Mutations in a minibinder against a grass PUB domain-containing protein

The starting design was a helical minibinder of 69 residues, set against a PUB domain-containing protein from the grass family, Poaceae. All structures and binding outcomes described here were computed, and experiments might show otherwise.

Target sequence: MQAERRRGLGLPRENTVASPPIVTLAKVKPIEPIVTSEQLRDCLRNLKKNHKDDNVRVKRAFQILLKIVANIVKNPEEEKFRRIRLNNPVFKDRVGNLQGGVEFLELCGFQKLRNNSYLVMPRGKVDVALLNAAGVQIASAMENPYFGLLSK

Starting binder sequence: MLKKLIKEILEAAFSGDSPELYRLLWKFGIEKNSKLWEALFIAILFDDKEGIEKALTKIIEEKKKKKKQ

Predicted structure:
Amino acid sequence: MQAERRRGLGLPRENTVASPPIVTLAKVKPIEPIVTSEQLRDCLRNLKKNHKDDNVRVKRAFQILLKIVANIVKNPEEEKFRRIRLNNPVFKDRVGNLQGGVEFLELCGFQKLRNNSYLVMPRGKVDVALLNAAGVQIASAMENPYFGLLSK
Amino acid sequence: MLKKLIKEILEAAFSGDSPELYRLLWKFGIEKNSKLWEALFIAILFDDKEGIEKALTKIIEEKKKKKKQ
């Protein structure tokens, strides 16, 4: 039995012997899990729900998240927009200290560095379609009082 | 005086001292609805030292023009 699915592709794995790997994952993403618009929406909904007593704080967080995502979409090759210092006072105060804020950026493709100093989206993680969907969900969360309620 | 304030704003932004940063920005008198405030905010968010200095310098120039009229 093949121990692991280490295929020399550097992938997480899944099993197996004869099956093609991507039939049910659907999209033509390389080999990483696909983040859906629903996951993005659920993260924003939980963030609003967990901070429902402070709408100003939530709106400020969403404004920062939107700025981050929009700048990457406008300039996907620009490394400075894909690198966020966790101790940055604007970021920390508006997003980093809010439950769910960093999680949303991780869904968009950001990764924490080992020393927890930065969130970095490597160039290979830039998915403009996903980032556009993220922007749509953030805008809806700020402007639609029924955000997330009609879908569930 | 203005160079010192810009230096203090840069130090607060890069040290992560949020209360000090916002206190300094308030003391500096930045209008929240101006285009230059937005540019400054984005520059701080992305650790853009040159952008911070440029935005602060332009704000100072606008304040001088308003007072000299």
């Amino acid at each position: 039995m093949q121990a692991e699915r280490r295929r020399g592709l550097g992938l997480p794995r899944e099993n197996t012997v004869a099956s093609p790997p991507i039939v049910t994952l659907a999209k033509v993403k390389p080999i990483e899990p696909i983040v859906t618009s629903e996951q993005l929406r659920d993260c924003l909904r939980n963030l609003k729900k967990n901070h429902k007593d402070d709408n100003v704080r939530v709106k400020r967080a969403f404004q920062i998240l939107l700025k981050i995502v929009a700048n990457i979409v406008k300039n996907p090759e620009e490394e400075k927009f894909r690198r966020i210092r966790l101790n940055n006072p604007v970021f920390k105060d508006r997003v980093g200290n809010l439950q769910g804020g960093v999680e949303f950026l991780e869904l968009c493709g950001f990764q924490k560095l080992r020393n927890n100093s930065y969130l970095v989206m490597p160039r290979g993680k830039v998915d403009v379609a996903l980032l556009n969907a993220a922007g749509v969900q953030i805008a809806s969360a700020m402007e639609n009082p029924y955000f997330g309620l009609l879908s569930k | 005086m203005l160079k010192k304030l810009i230096k203090e704003i840069l130090e607060a932004a890069f040290s992560g001292d949020s209360p000090e940063l916002y206190r300094l920005l308030w003391k500096f008198g930045i209008e929240k609805n101006s285009k230059l405030w937005e540019a400054l905010f984005i520059a701080i968010l992305f650790d853009d030292k040159e952008g911070i200095e440029k935005a602060l310098t332009k704000i100072i120039e606008e304040k001088k023009k308003k007072k000299k009229q």

The binder's third helix laid F41, I44, L45 and F46 on a hydrophobic surface formed by target I64, I68, F81, V90 and F91. In the following loop, binder D47 made a salt bridge with target R85 and a hydrogen bond to N88. The backbone at the end of the first helix bonded to target R85 and N87, and the second helix rested on P89 and D93. Each variant was compared with the parent sequence, meaning the best design up to that point.

Were the binder to take on S18N+F46S, the predicted result would be a loss of binding. Binder S18 had rested on target P89, and F46 on I68 and F81, but the variant could not be placed reliably. Removing an aromatic ring from a hydrophobic patch was a plausible cause, though neither mutation was tried alone.

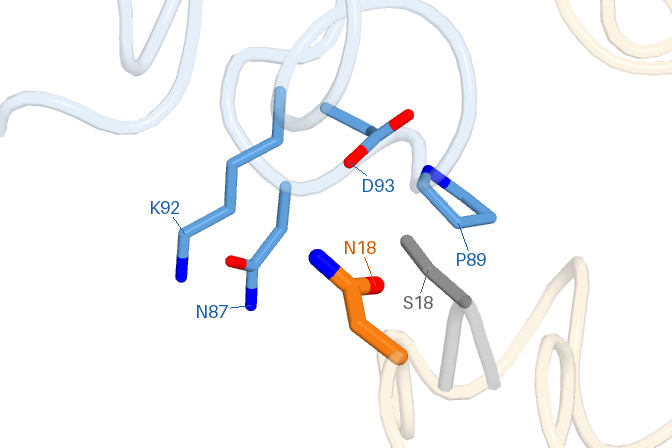
S18N is shown near target N87, P89, K92 and D93, with the old side chain gray, the new one orange and target residues blue. Each close-up shows one of several predicted models, with close polar atoms joined by dashes; the text follows the consensus of the predictions, so the two can differ.

In the I44F+D47E variant, predicted recognition of the target was poorer. Binder F44 kept the isoleucine's backbone bond to target N88 and its contact with V90. E47 still paired with target R85 but lost the aspartate's packing against it and its hydrogen bond to N88. The longer acid may have fitted less well, although the bulkier F44 could also have contributed.

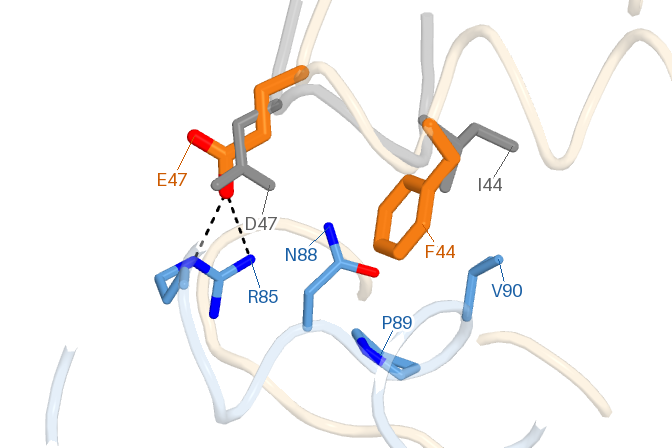
I44F and D47E are shown with target R85, N88, P89 and V90.

As a variant of the parent sequence, S34E was predicted to bind about equally well. Neither residue made lasting contact with the target from this binder loop, and the mutation was not kept.

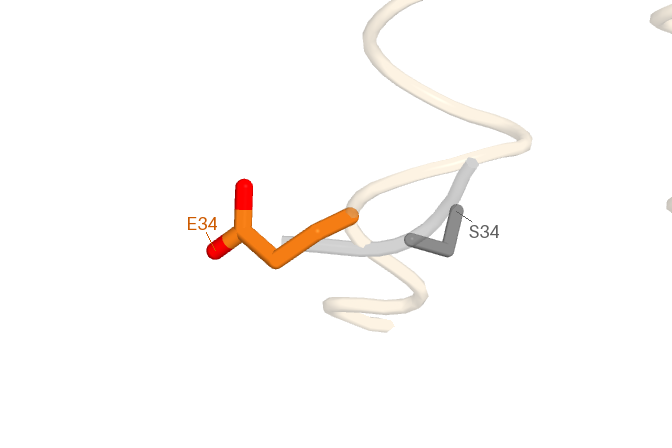
S34E is shown, with no target residue near enough to draw.

Against the target, S18L+E38T+I44V made for a better predicted binder and became the parent sequence. Binder L18 reached target D93 as well as P89, T38 gave up the glutamate's marginal contact with K67, and V44 preserved the contacts with N88 and V90. Elsewhere, binder F14 settled against target R85, while L45 left I64. Leucine's larger nonpolar surface may have helped, but the gain belonged to the three mutations together.

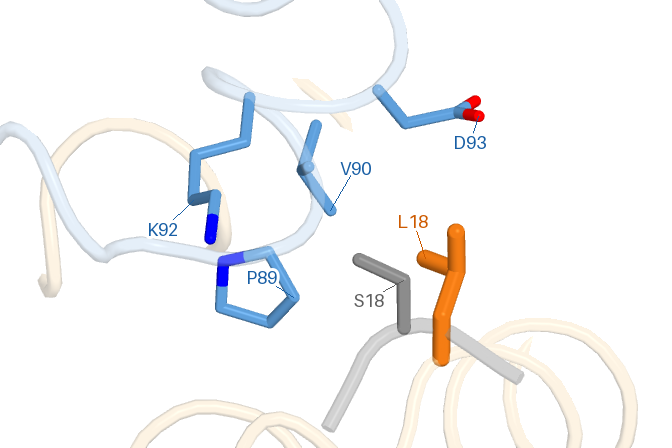
S18L is shown with target P89, V90, K92 and D93.

With D48E, the predicted result was a large loss of binding. Binder D48, in the loop after the third helix, had lain against target K80 and formed a salt bridge with it. The variant yielded no dependable model of the complex. Since the charge was unchanged, side-chain length or the shape of the loop probably mattered.

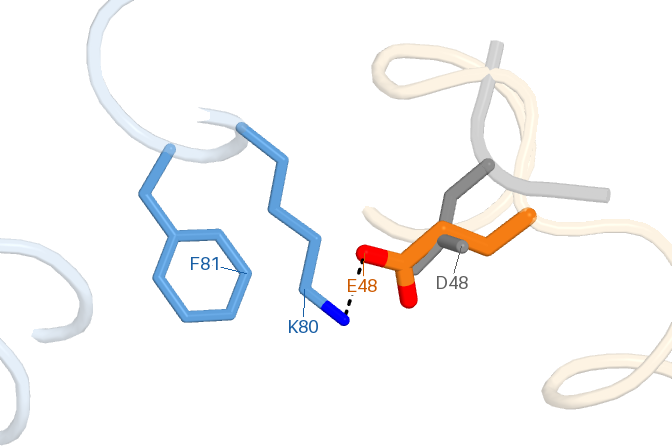
D48E is shown with target K80 and F81.

In the A13S+L45I variant, predicted recognition was better, and both mutations were carried forward. Binder S13 kept its backbone bond to target R85 and traded alanine's contact with P89 for hydrogen bonds to R85 and N88. I45 retained the contacts with target N88, V90 and F91 and added I64. Binder L18 also gained target V90 and I42 gained I64, while L21 left P89. A hydroxyl among polar groups and a reshaped hydrocarbon among nonpolar ones were both reasonable sources of the gain.

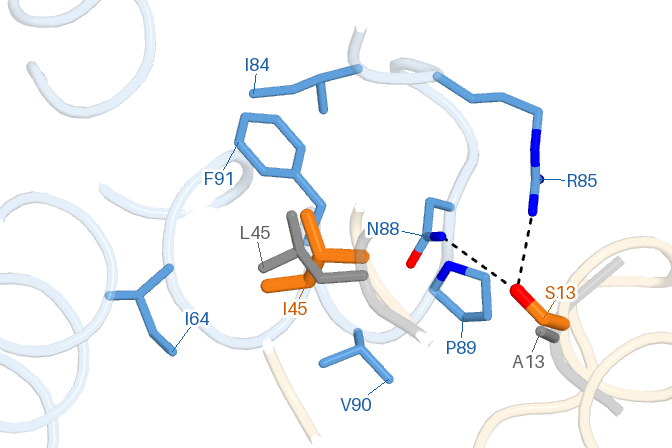
L45I and A13S are shown with target I64, I84, R85, N88, P89, V90 and F91.

F14I+D47I was predicted to be a weaker binder than the parent sequence. Binder I14 still lay against target R85 and gained a backbone bond to N87. I47, having no carboxylate, lost the salt bridge to R85 and only grazed N88. Binder S13 also lost its bonds to both residues, and K32 came up against the similarly charged target R60. Disruption of the polar network around R85 was a likely explanation.

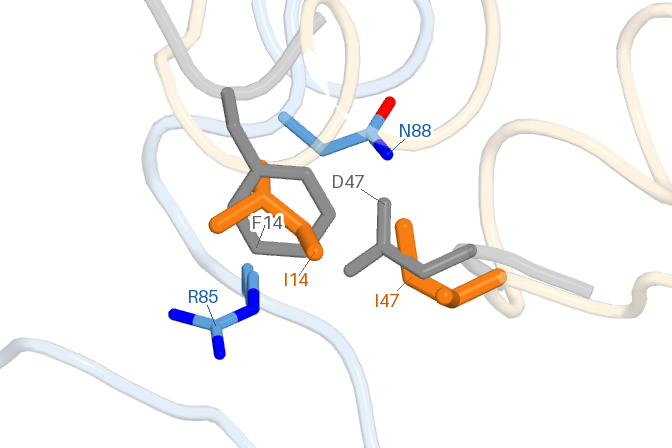
D47I and F14I are shown with target R85 and N88.

F14N made for a worse predicted binder. At the end of the binder's first helix, asparagine replaced the ring's packing on target R85 with a hydrogen bond, and S13 gained contact with P89. This single mutation suggested that the arginine was better served by a broad aromatic face than by another polar partner.

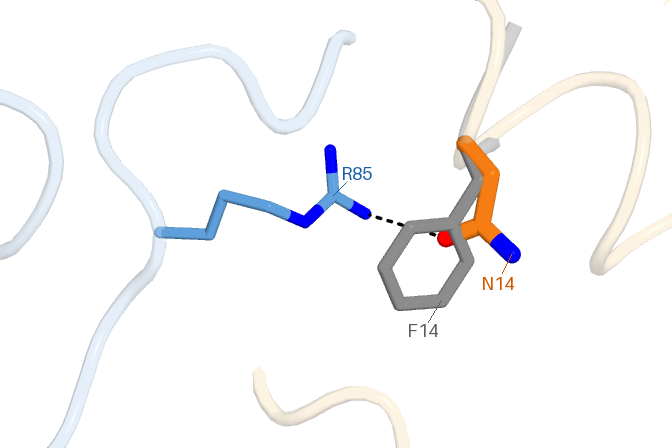
F14N is shown with target R85.

With F46I, the predicted result was an improvement in binding, and the variant became the parent sequence. Binder F46 had touched target I68, F81 and I84, whereas I46 lay against K80 and F81. Hydrophobic contact with F81 survived, but the contacts did not explain the gain.

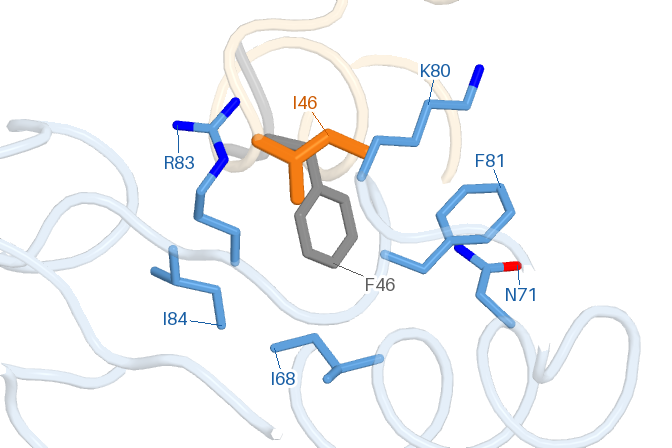
F46I is shown with target I68, N71, K80, F81, R83 and I84.

In the I42V variant, predicted recognition was better, and the mutation was kept. Although smaller, binder V42 added target I68 to the existing contacts with I64 and K67. Binder T38 also came to rest on target Q63 and I64, while Y22 left D93 and I46 left K80. Removing a methyl group may have let the third helix sit closer to the target helix.

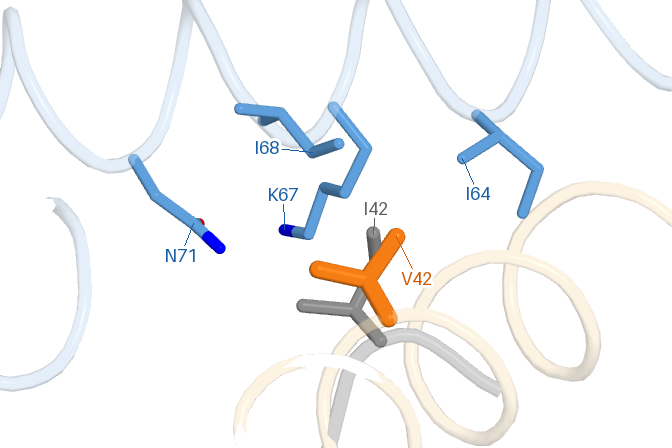
I42V is shown with target I64, K67, I68 and N71.

As a variant of the parent sequence, L18I+L21M+F41Y was a weaker predicted binder. Binder I18 kept only target P89, losing V90 and D93. M21 added P89 to its contact with V90, Y41 added I64 to V90 and R94, and binder Y22 regained D93. Reduced coverage at position 18 or a hydroxyl near nonpolar residues could have been responsible, but the effects were not separated.

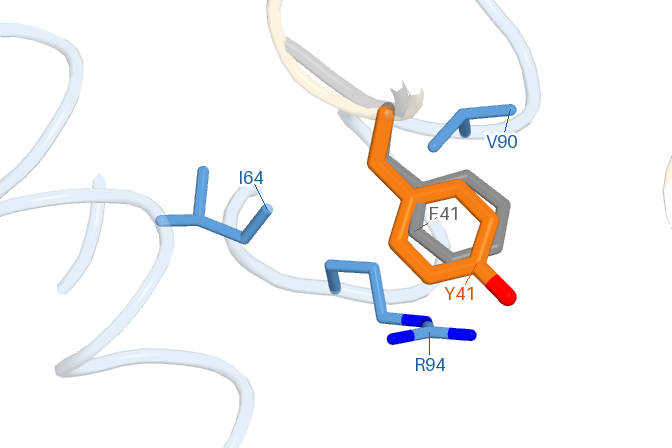
F41Y is shown with target I64, V90 and R94.

Against the target, L21I+K32Q made for a better predicted binder and became the parent sequence. Binder K32 had made no lasting contact, whereas Q32 lay against target R60 and hydrogen-bonded to R94. I21 only brushed target P89 and V90, where leucine had packed on V90, and binder V44 also lost V90. Removing a positive charge near two arginines was the more evident explanation, although a contribution from L21I could not be excluded.

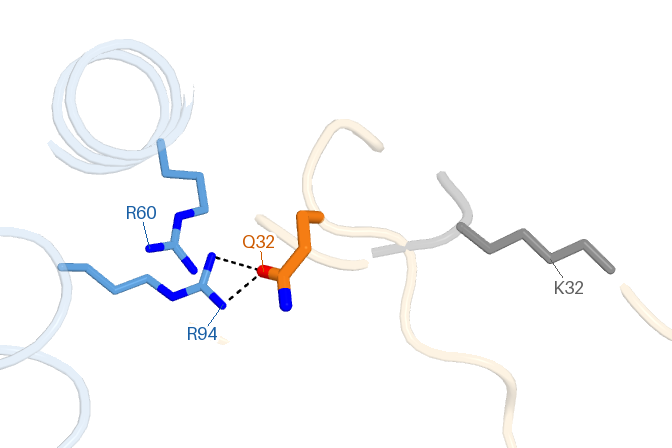
K32Q is shown with target R60 and R94, with the old binder laid onto the new pose.

Were the binder to take on F41L+E53V, the predicted result would be a loss of binding. Binder L41 kept target V90 and gained I64, but no longer reached R94. Binder Q32 lost its bond to that arginine too, while I21 settled on V90. Position 53, in the fourth helix, stayed clear of the target. Loss of the ring beside R94 was a plausible cause, though E53V might have affected the binder's own fold.

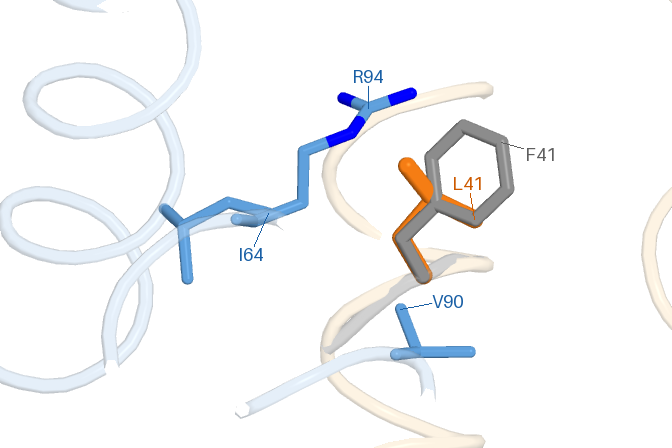
F41L is shown with target I64, V90 and R94.

In the S13A+F14I variant, predicted recognition was far poorer. Neither binder position held a lasting contact, so the bonds to target R85 and N88 and the packing on R85 disappeared. Binder L18 also left target P89, Q32 switched its hydrogen bond from R94 to R60, and E50 lost a salt bridge with K80. New contacts from binder Y22 to R94 and V44 to V90 did not compensate. Removing both hydroxyl and ring appeared to release the end of the first helix.

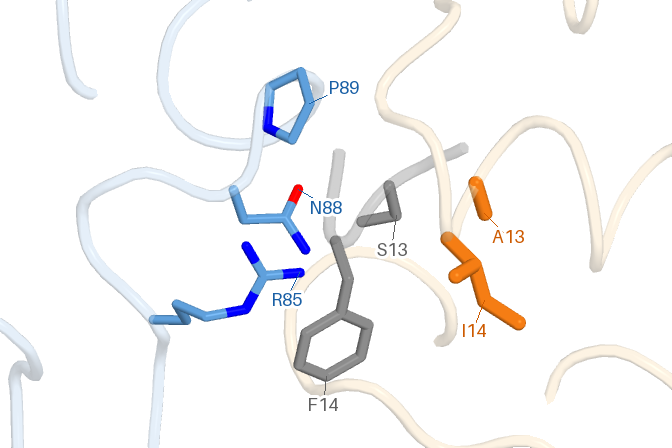
S13A and F14I are shown with target R85, N88 and P89.

W37Y was predicted to bind more weakly than the parent sequence. Neither aromatic residue made steady contact with the target from this site in the binder's third helix. Binder I21 and V44 gained target V90, and Q32 lost its bond to R94. These shifts offered no clear explanation, though tryptophan may have supported the binder's internal packing.

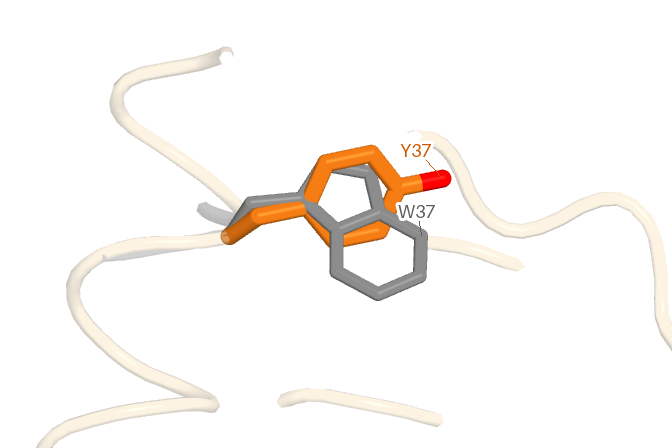
W37Y is shown, with no target residue near enough to draw.

S34E, made on the current parent sequence, left predicted binding about unchanged and was not kept. Unlike serine, binder E34 now formed a salt bridge with target K59 and a hydrogen bond to Q63. Binder I21 gained V90, while Q32 lost its bond to R94. The new polar contacts may have been offset by that loss or been too exposed to water to add much.

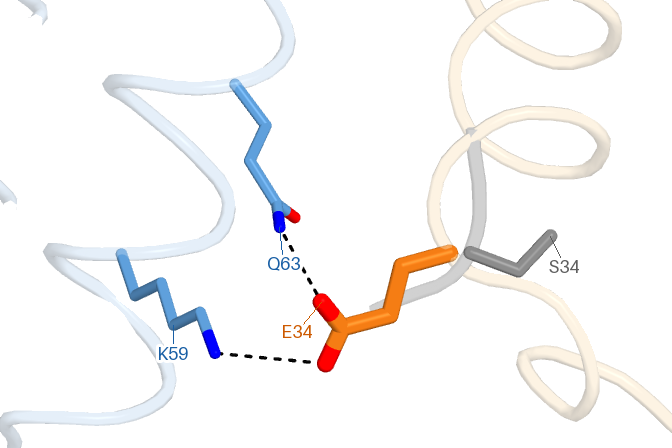
S34E is shown with target K59 and Q63.

With I46Y, the predicted result was essentially no change in binding, and isoleucine was retained. Binder Y46 kept the contact with target F81 and added a hydrogen bond to N71, and V44 regained V90. However, binder T38 lost K67, V42 lost I68, and E50 lost its salt bridge with K80. The site evidently had room for a ring, with gains and losses perhaps cancelling.

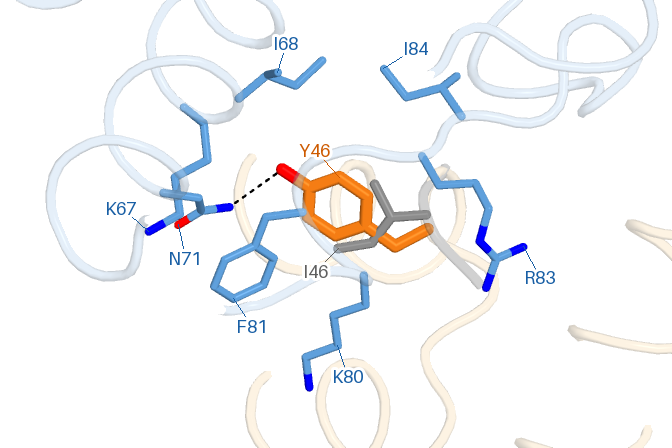
I46Y is shown with target K67, I68, N71, K80, F81, R83 and I84.

The best design overall carried A13S+S18L+L21I+K32Q+E38T+I42V+I44V+L45I+F46I. It was predicted to bind far better than the starting design, and its interface was modelled with confidence.

Final binder sequence: MLKKLIKEILEASFSGDLPEIYRLLWKFGIEQNSKLWTALFVAVIIDDKEGIEKALTKIIEEKKKKKKQ

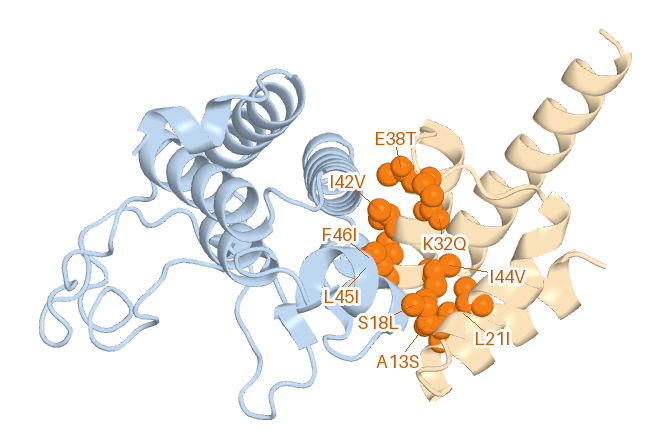
The final complex is shown with the target pale blue, the binder pale orange and the side chains that differ from the start as orange spheres.

For the target's hydrophobic surface of I64, I68, F81, I84, V90 and F91, the predictions favored branched nonpolar side chains, with valine at binder position 42 and isoleucine at 45 and 46. Tyrosine served about equally at 46. Binder L18 covered target P89 and V90, and T38 lay along the helix bearing Q63 and K67, though both were introduced alongside other mutations.

Around that surface, the predictions favored partners suited to the target's basic and polar residues. These were the S13 hydroxyl and D47 carboxylate for target R85 and N88, the F14 ring against R85, and D48, joined by E50, for K80. Near target R94 and R60, the preferred design had phenylalanine at binder position 41 and a neutral glutamine at 32. The changes to avoid, most clearly, were lengthening D48, making F14 small and polar, removing the S13 hydroxyl and F14 ring together, and replacing W37 with tyrosine. Variants that altered D47 or F41 also fared worse, although each carried other mutations, and an added salt bridge from position 34 brought no predicted benefit.